# Fitting a nanobody to a DUF3168 protein

A glycine marks this site on the DUF3168 domain-containing protein of Azospirillum doebereinerae. Having no side chain, it leaves the backbone of its loop open to a partner, beside a helical surface rich in alanine.

Target sequence: MRLEAFQDRLHDAGLGTAGIDLFTYAMPSSAIEGVMLRATQTPTPINHEMPGYFPAGSFQLVVRAPDPDSGFTKVQACTVALDIRSETVGGYHVHHCRPRHLPLVSPQADGAGLEFAVTFDVNFSLD

Starting nanobody (VHH): EVQLLESGGGLVQPGGSLRLSCAASGRTSGIFTMGWFRQAPGKGREFVATIFWKIDYAYYGDSVKGRFTISRDNSKNTAYLQMNSLRAEDTAVYYCAATRKFRGPLYRESSYDYWGQGTQVTVSS

The predicted pose of the binder on its target:
């Protein structure tokens, strides 16, 4: 699954600008604020008896923010924009996309702010 | 099924302030965002601001960022646009808009299903 389609959705919701504060796959280690979509460590299974159907896809939303209020607000807004039911997104038919858990919150390495992570479950078909 | 009514427009001097209100009525449950567009004479509608209805996240057009603030009062089903440091180029009819579903770019008028009739804002000396 190409995550750029979901990045475009976040851009369309006013949640960032690609290459400035909205990233896919990698975010600069020096960025103390921004939004990223990245792959999880769990590979999406292929069902060869139902080719083009992927009920167990996933990706991770990562938000860096200077304080808890701005971080939780941004994560919530991104989650609302990524809560998808029966839509076509970037050539994928997304049956659903929804957060797996509440945000995981951790400090950034040098104490400059916070990092928020949410895994999304994606049930999709090739369109 | 959702009706929007703008109020608070009027005549104001440059550098002044004005607050617009947009009251929603009818089936107001499930609003996704509510926002403002404006139309100056002879121009198309320009995106001003929108706010997510269930969270305090606002998105602003570049021409108003830092000067305008959008807010909401869900107990009154009302969105507010606080306009500060007004300029002559802010003269327009301001339209309230709402949608129940995120279907495209929130800065495009085609993403909104419900529209008010507009309120005139005039900035002149």
């Amino acid at each position: 699954m190409r995550l750029e389609a979901f990045q475009d959705r976040l851009h369309d919701a006013g949640l960032g600008t690609a290459g400035i504060d909205l990233f896919t796959y990698a975010m600069p280690s020096s960025a103390i604020e921004g939004v990223m979509l990245r792959a999880t460590q769990t590979p999406t299974p292929i069902n060869h008896e139902m080719p083009g159907y992927f009920p167990a896809g996933s990706f991770q939303l990562v938000v860096r923010a200077p304080d808890p209020d701005s971080g939780f607000t941004k994560v919530q807004a991104c989650t609302v924009a990524l809560d998808i039911r029966s839509e076509t997104v970037g050539g994928y038919h997304v049956h659903h996309c929804r957060p797996r858990h509440l945000p995981l919150v951790s400090p950034q390495a040098d104490g400059a702010g916070l990092e928020f992570a949410v895994t999304f479950d994606v049930n999709f078909s090739l369109d | 099924e959702v009706q929007l009514l703008e109020s608070g427009g009027g005549l104001v001097q440059p550098g002044g302030s004005l607050r617009l209100s947009c009251a929603a009525s009818g089936r107001t449950s499930g609003i996704f965002t509510m926002g403002w567009f404006r139309q100056a004479p002879g121009k198309g509608r320009e995106f001003v601001a929108t706010i997510f209805w269930k969270i305090d996240y606002a998105y602003y057009g570049d021409s108003v960022k830092g000067r305008f603030t959008i807010s909401r009062d869900n107990s009154k089903n009302t969105a507010y646009l606080q306009m500060n440091s007004l300029r002559a180029e802010d003269t327009a009819v301001y339209y309230c808009a709402a949608t129940r579903k995120f279907r495209g770019p929130l800065y495009r008028e085609s993403s909104y299903d419900y529209w008010g009739q507009g309120t005139q804002v005039t900035v002149s000396s």

Residues are numbered sequentially along each chain, not by an antibody scheme. All structures and changes in binding are computed, not measured in the laboratory.

In the starting model, the binder's CDR2 residues Phe52, Ile55, Tyr57 and Tyr59 cover the target's Gly14–Leu15 loop and the helical face from Thr73 to Val80. Phe32 of CDR1 also meets Val80, while Phe102, Pro105 and Leu106 of CDR3 gather around the target's Asp12.

Each mutant is made from the incumbent, the best design so far, and compared with it.

## 1. What does Y57S do in CDR2?

Prediction: The Y57S mutant is predicted to bind far more weakly, so the starting design stays. Tyr57 hydrogen-bonds to the backbone of the target's Gly14 and lies against Leu15, Thr73, Lys74 and Ala77. The mutant cannot be placed reliably, probably because serine is too short to bridge loop and helix.

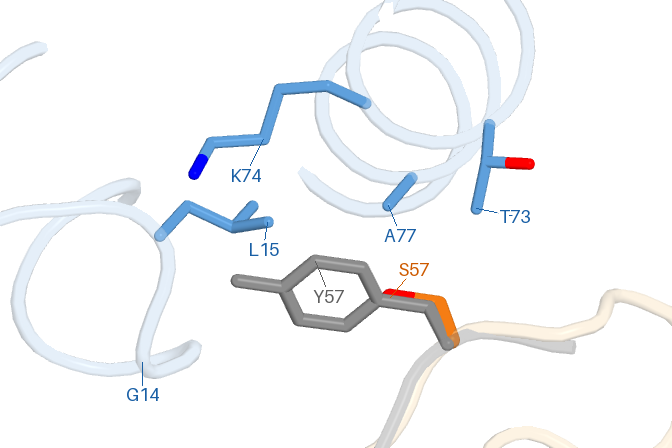
Y57S laid onto the earlier pose, with the old side chain gray, the new one orange, and target residues Gly14, Leu15, Thr73, Lys74 and Ala77 blue. Throughout, dashed lines are the polar contacts of just the one model drawn; only those that persist from model to model count as bonds in the text.

## 2. How does I55V fare in CDR2?

Prediction: I55V gives a better predicted binder, which becomes the incumbent. Ile55 rests on the target's Gln76, Ala77 and Val80, whereas valine trades Val80 for Thr73. Being one carbon smaller, it may settle more comfortably against the helix.

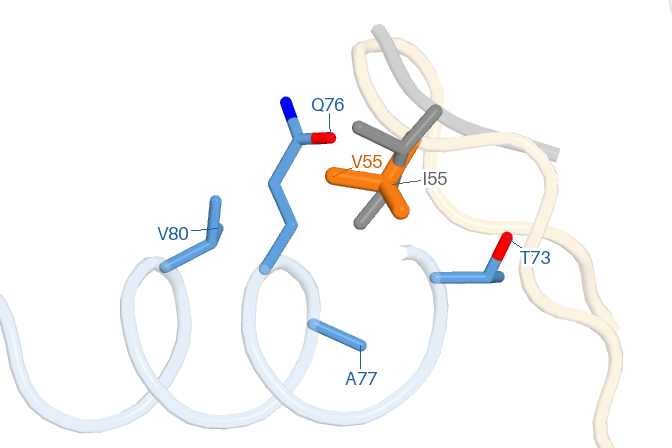
I55V with target residues Thr73, Gln76, Ala77 and Val80.

## 3. What follows from P105H in CDR3?

Prediction: P105H is predicted to be severely damaging and is dropped. Pro105 sits against the target's Asp12, and with histidine no dependable arrangement emerges. Proline restricts the backbone, so the substitution may loosen CDR3 as well as crowd the surface.

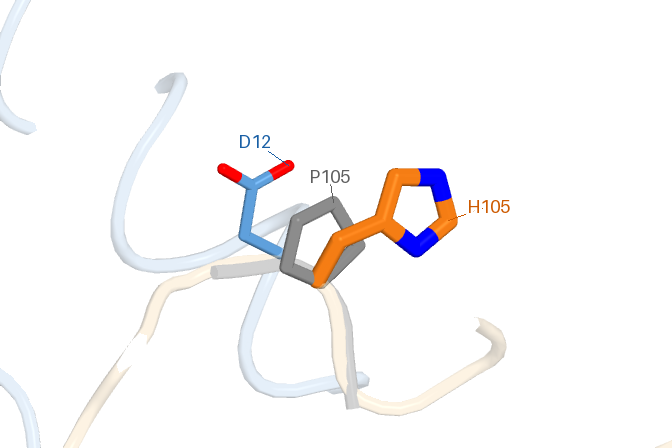
P105H overlaid on the earlier pose, beside the target's Asp12.

## 4. What is the effect of V55L?

Prediction: The predicted effect of V55L is strongly negative, and valine remains. Val55 touches the target's Thr73, Gln76 and Ala77, but the mutant's position is uncertain. Leucine branches farther from the backbone than valine or isoleucine, which may put bulk where the helix leaves no room.

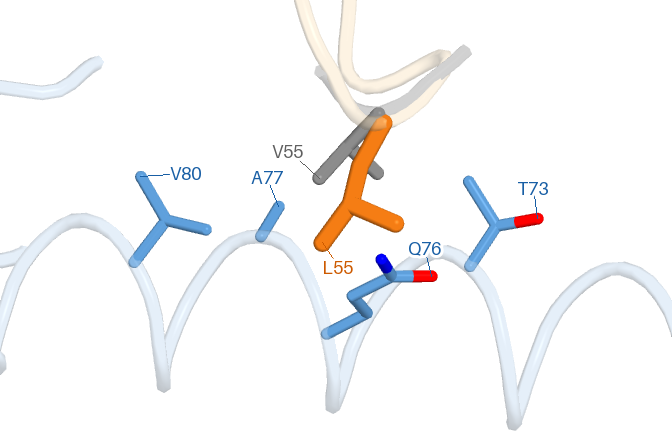
V55L on the earlier pose, with target residues Thr73, Gln76, Ala77 and Val80.

## 5. How does Y57T compare?

Prediction: Y57T makes a much poorer predicted binder and is discarded. Tyrosine's bond to the target's Gly14 and its broad packing give way to a complex that cannot be modelled with confidence. Threonine, like serine, offers a hydroxyl, but presumably lacks the reach and surface of the ring.

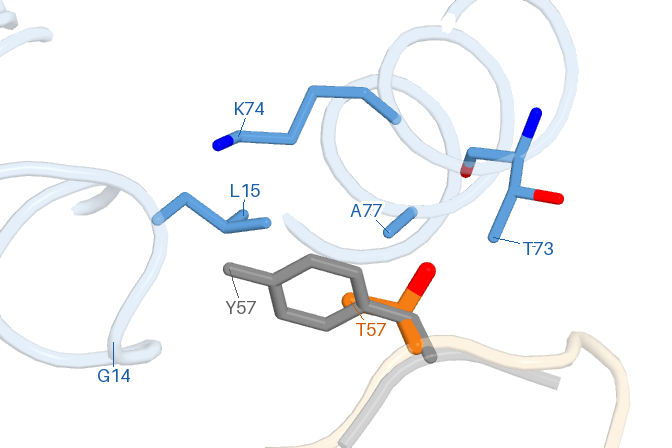
Y57T superimposed on the earlier pose, among target residues Gly14, Leu15, Thr73, Lys74 and Ala77.

## 6. What do D56S and F102A do together?

Prediction: With D56S and F102A, the nanobody is predicted to bind much more weakly, and neither is kept. Asp56 in CDR2 only grazes the target's Thr73, while Phe102 in CDR3 covers Arg9, Asp12, Ala13 and Ala81. The mutant finds no convincing placement. Losing the ring seems the likelier cause, but the pairing leaves that unproven.

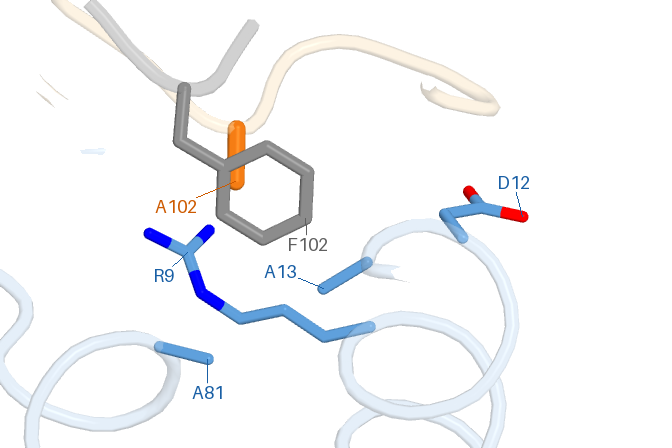
F102A with target residues Arg9, Asp12, Ala13 and Ala81.

## 7. What happens with Y107R in CDR3?

Prediction: Y107R is predicted to be advantageous and joins I55V in the incumbent. Tyr107 brushes the target's His11 and Asp12, and arginine makes no lasting contact with the target, so the contacts do not explain the gain. Longer-range attraction to the negatively charged Asp12 is one possibility.

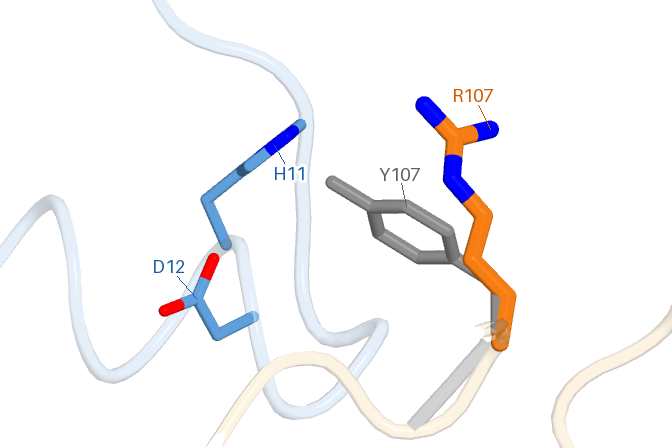
Y107R with the target's His11 and Asp12.

## 8. How does the design respond to F102Y?

Prediction: F102Y is predicted to be tolerated, with about the same result, so Phe102 stays. Phenylalanine meets the target's Arg9, Asp12, Ala13 and Ala81, while tyrosine retains only Arg9. An aromatic ring here may matter more than its exact set of neighbours.

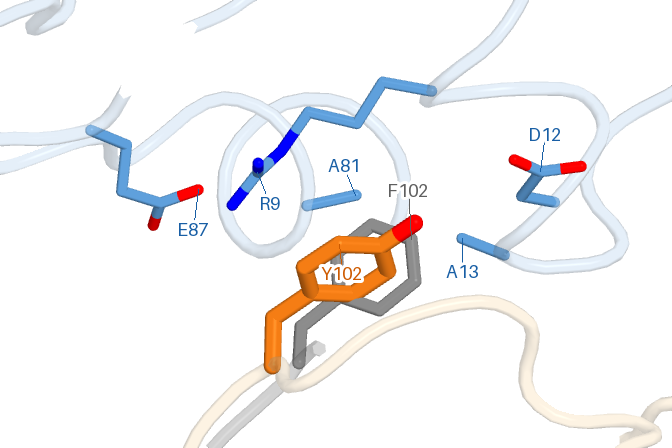
F102Y with target residues Arg9, Asp12, Ala13, Ala81 and Glu87.

## 9. What does F52E do in CDR2?

Prediction: The F52E mutant is a far poorer predicted binder and is set aside. In the incumbent, Phe52 lies on the target's Leu15, Ala77 and Val80. Glutamate yields no trustworthy model of the complex, plausibly because its charge would have to shed water against a nonpolar patch.

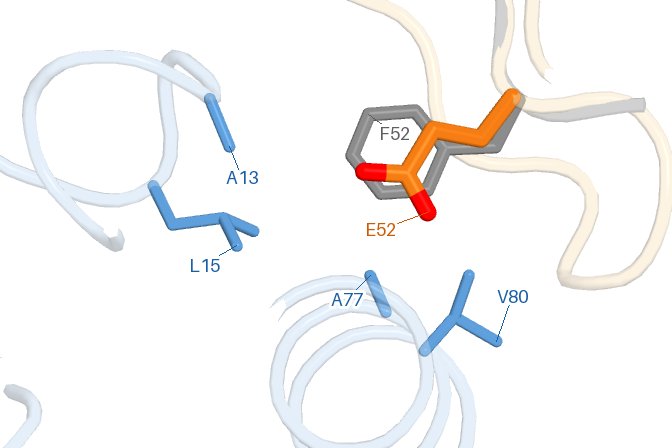
F52E laid onto the earlier pose, with target residues Ala13, Leu15, Ala77 and Val80.

## 10. Where does L106M in CDR3 lead?

Prediction: The L106M mutant is predicted to bind more weakly, so leucine is retained. Both residues form a backbone-to-backbone hydrogen bond with the target's Asp12 and press against Ala13. The unchanged contacts offer no explanation, although the more flexible methionine may cost more to hold still.

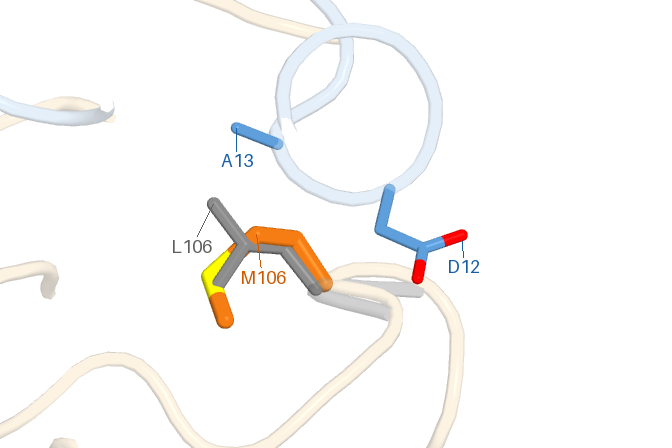
L106M beside the target's Asp12 and Ala13.

## 11. What comes of D56E?

Prediction: D56E leaves predicted binding about the same and is not adopted. Aspartate and glutamate both just skim the target's Thr73. The charge is conserved, and the extra length appears easy to accommodate at the edge of the interface.

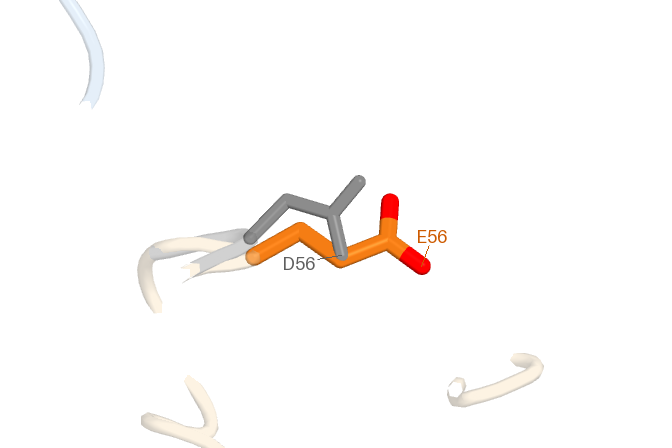
D56E, with no target residue close enough to be drawn.

## 12. How does G104F fare in CDR3?

Prediction: G104F is predicted to be highly damaging, and glycine stays. Gly104 has only a glancing contact with the target's Asp12, yet the mutant cannot be positioned with any certainty. The ring may not fit, or the loop may need a backbone shape that glycine adopts most easily.

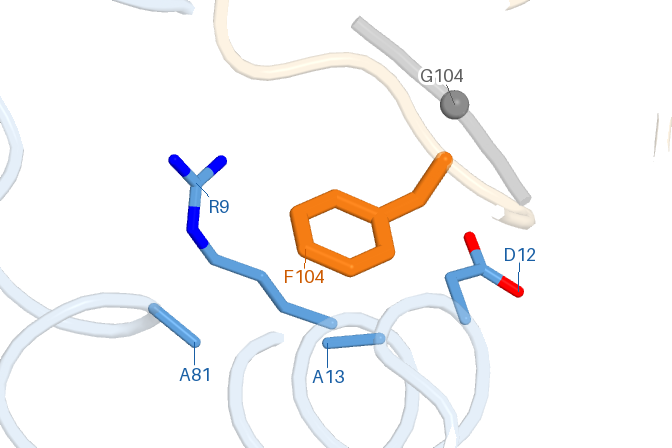
G104F on the earlier pose, with target residues Arg9, Asp12, Ala13 and Ala81.

## 13. What is the result of V55P?

Prediction: The predicted effect of V55P is roughly neutral, so the incumbent keeps valine. Proline meets the same target residues, Thr73, Gln76 and Ala77. Taken with the isoleucine and leucine results, this suggests a preference for a compact nonpolar side chain.

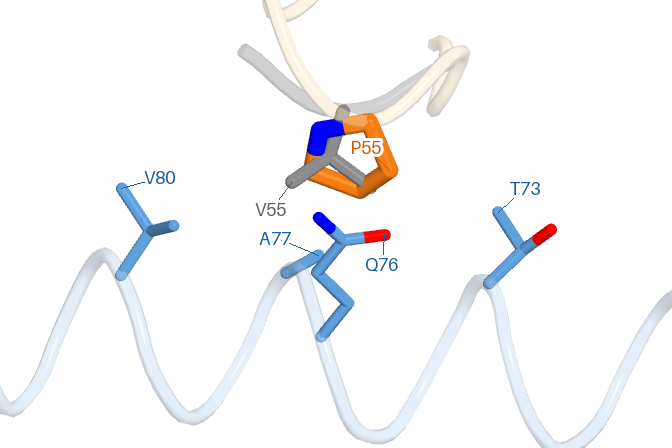
V55P with target residues Thr73, Gln76, Ala77 and Val80.

## 14. What happens with D56P?

Prediction: D56P is predicted to be tolerated without a clear gain, and Asp56 remains. Proline, like aspartate, hardly reaches the target's Thr73. The negative charge therefore seems dispensable, and CDR2 appears to accept a more restricted backbone here.

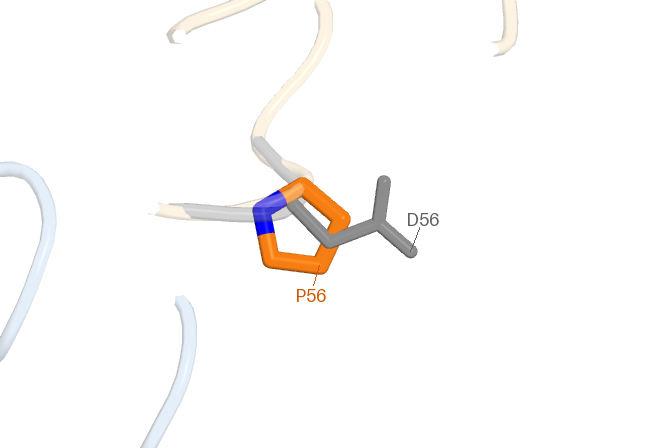
D56P, with no target residue near enough to appear.

## 15. What do F32Y and Y59F do together?

Prediction: The mutant with F32Y and Y59F is predicted to bind more tightly, and both enter the incumbent. In CDR1, residue 32 gains a hydroxyl and still rests on the target's Val80. In CDR2, residue 59 loses one and now meets the target's Ala13 as well as Gly14. A less polar ring may suit that small patch, but neither substitution can be credited alone.

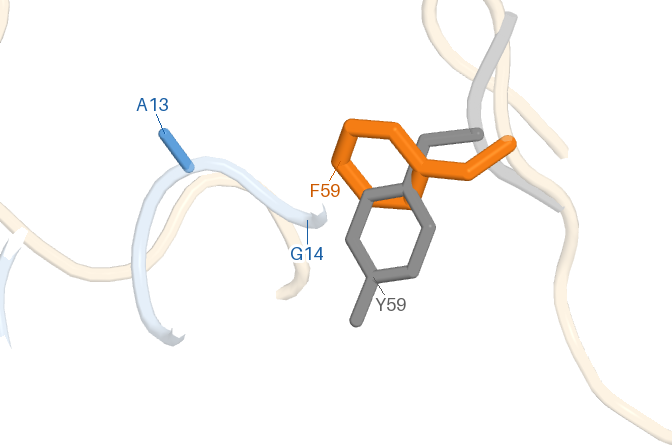
Y59F beside the target's Ala13 and Gly14.

## 16. How does the pair V55S and F59S fare?

Prediction: Together, V55S and F59S have a large negative predicted effect and are rejected. Ser55 keeps the target's Gln76 and Ala77 but loses Thr73. Ser59 replaces the ring's packing against Ala13 and Gly14 with a hydrogen bond to the Gly14 backbone, while the binder's Tyr57 loses its own bond to that residue. The binder's Phe52 gains contact with Leu15. The new contacts apparently cannot make up for those lost, though each substitution's share is unknown.

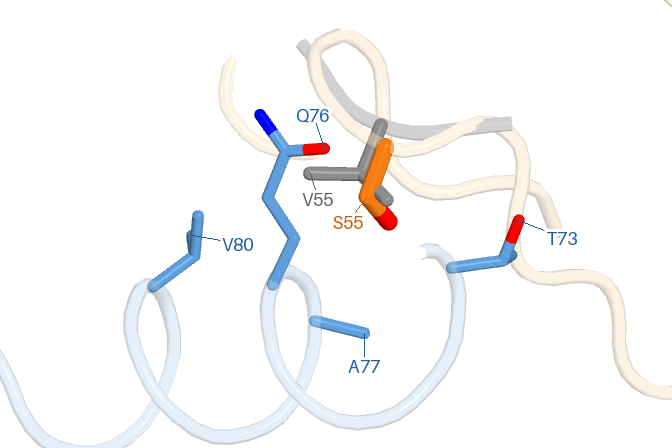
V55S with target residues Thr73, Gln76, Ala77 and Val80.

## 17. What follows from Y32F with D56I?

Prediction: Y32F with D56I gives a poorer predicted binder, so the incumbent stands. Residue 32 still leans on the target's Val80 and residue 56 still grazes Thr73, but the binder's Val55 loses its contact with Thr73. The missing hydroxyl may matter, or isoleucine may shift its neighbour in CDR2. This mutant cannot separate the two.

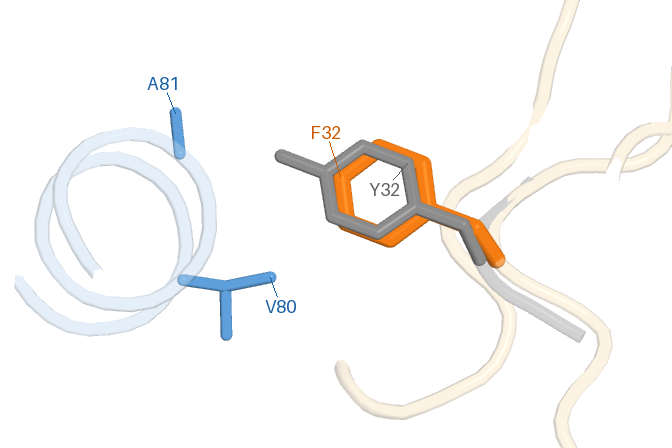
Y32F with the target's Val80 and Ala81.

## 18. What does F102I do?

Prediction: The F102I mutant is predicted to bind far more weakly, and Phe102 is kept. In this incumbent the ring touches the target's Arg9, Asp12 and Ala13, and isoleucine keeps these and adds Ala81. Elsewhere, the binder's Phe52 gains the target's Leu15, while Val55 loses Thr73. These contacts hardly explain so large a drop, but the tolerance of tyrosine points to a need for a flat aromatic ring.

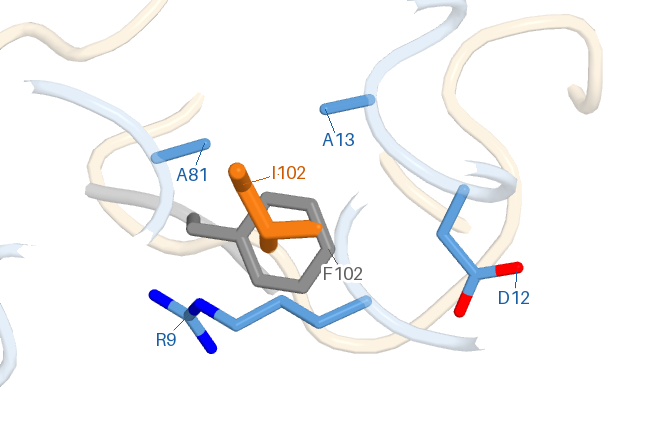
F102I with target residues Arg9, Asp12, Ala13 and Ala81.

## What does this target want from a binder?

The best design carries F32Y, I55V, Y59F and Y107R. It is a far better predicted binder than the starting nanobody, and its interface is modelled with confidence.

Final sequence: EVQLLESGGGLVQPGGSLRLSCAASGRTSGIYTMGWFRQAPGKGREFVATIFWKVDYAFYGDSVKGRFTISRDNSKNTAYLQMNSLRAEDTAVYYCAATRKFRGPLRRESSYDYWGQGTQVTVSS

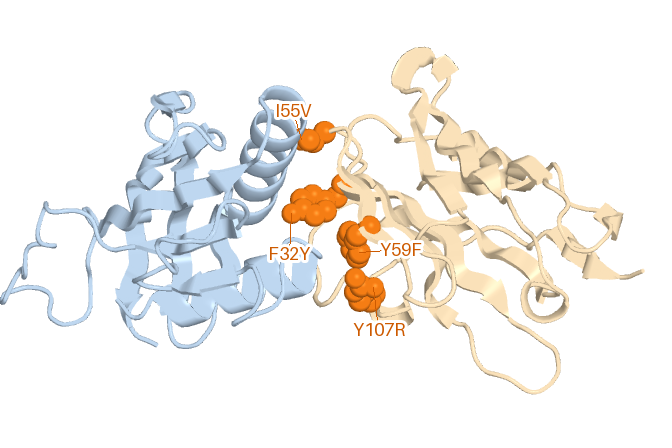
The whole final complex, with the target pale blue, the binder pale orange and the side chains that differ from the start as orange spheres.

In the binder's CDR2, the predictions favor aromatic rings over the target's small and nonpolar residues. Tyr57 bonds to the Gly14 backbone and spans loop and helix, while Phe52 covers Ala77 and Val80. Position 55 does best with compact valine or proline. Phe59, over the target's Ala13 and Gly14, and Tyr32 of CDR1, on Val80, are favored as a pair.

In CDR3, they favor an aromatic ring at 102, glycine at 104, proline at 105 and leucine at 106, whose backbone bonds to the target's Asp12. Arginine is preferred to tyrosine at 107 despite lacking a persistent contact. Position 56 in CDR2 offers some freedom, accepting aspartate, glutamate or proline.

The predictions argue against small polar residues at 57, a negative charge at 52, leucine at 55, and serines at 55 and 59 together. They also disfavor isoleucine at 102, methionine at 106, and bulky aromatic replacements at 104 or 105.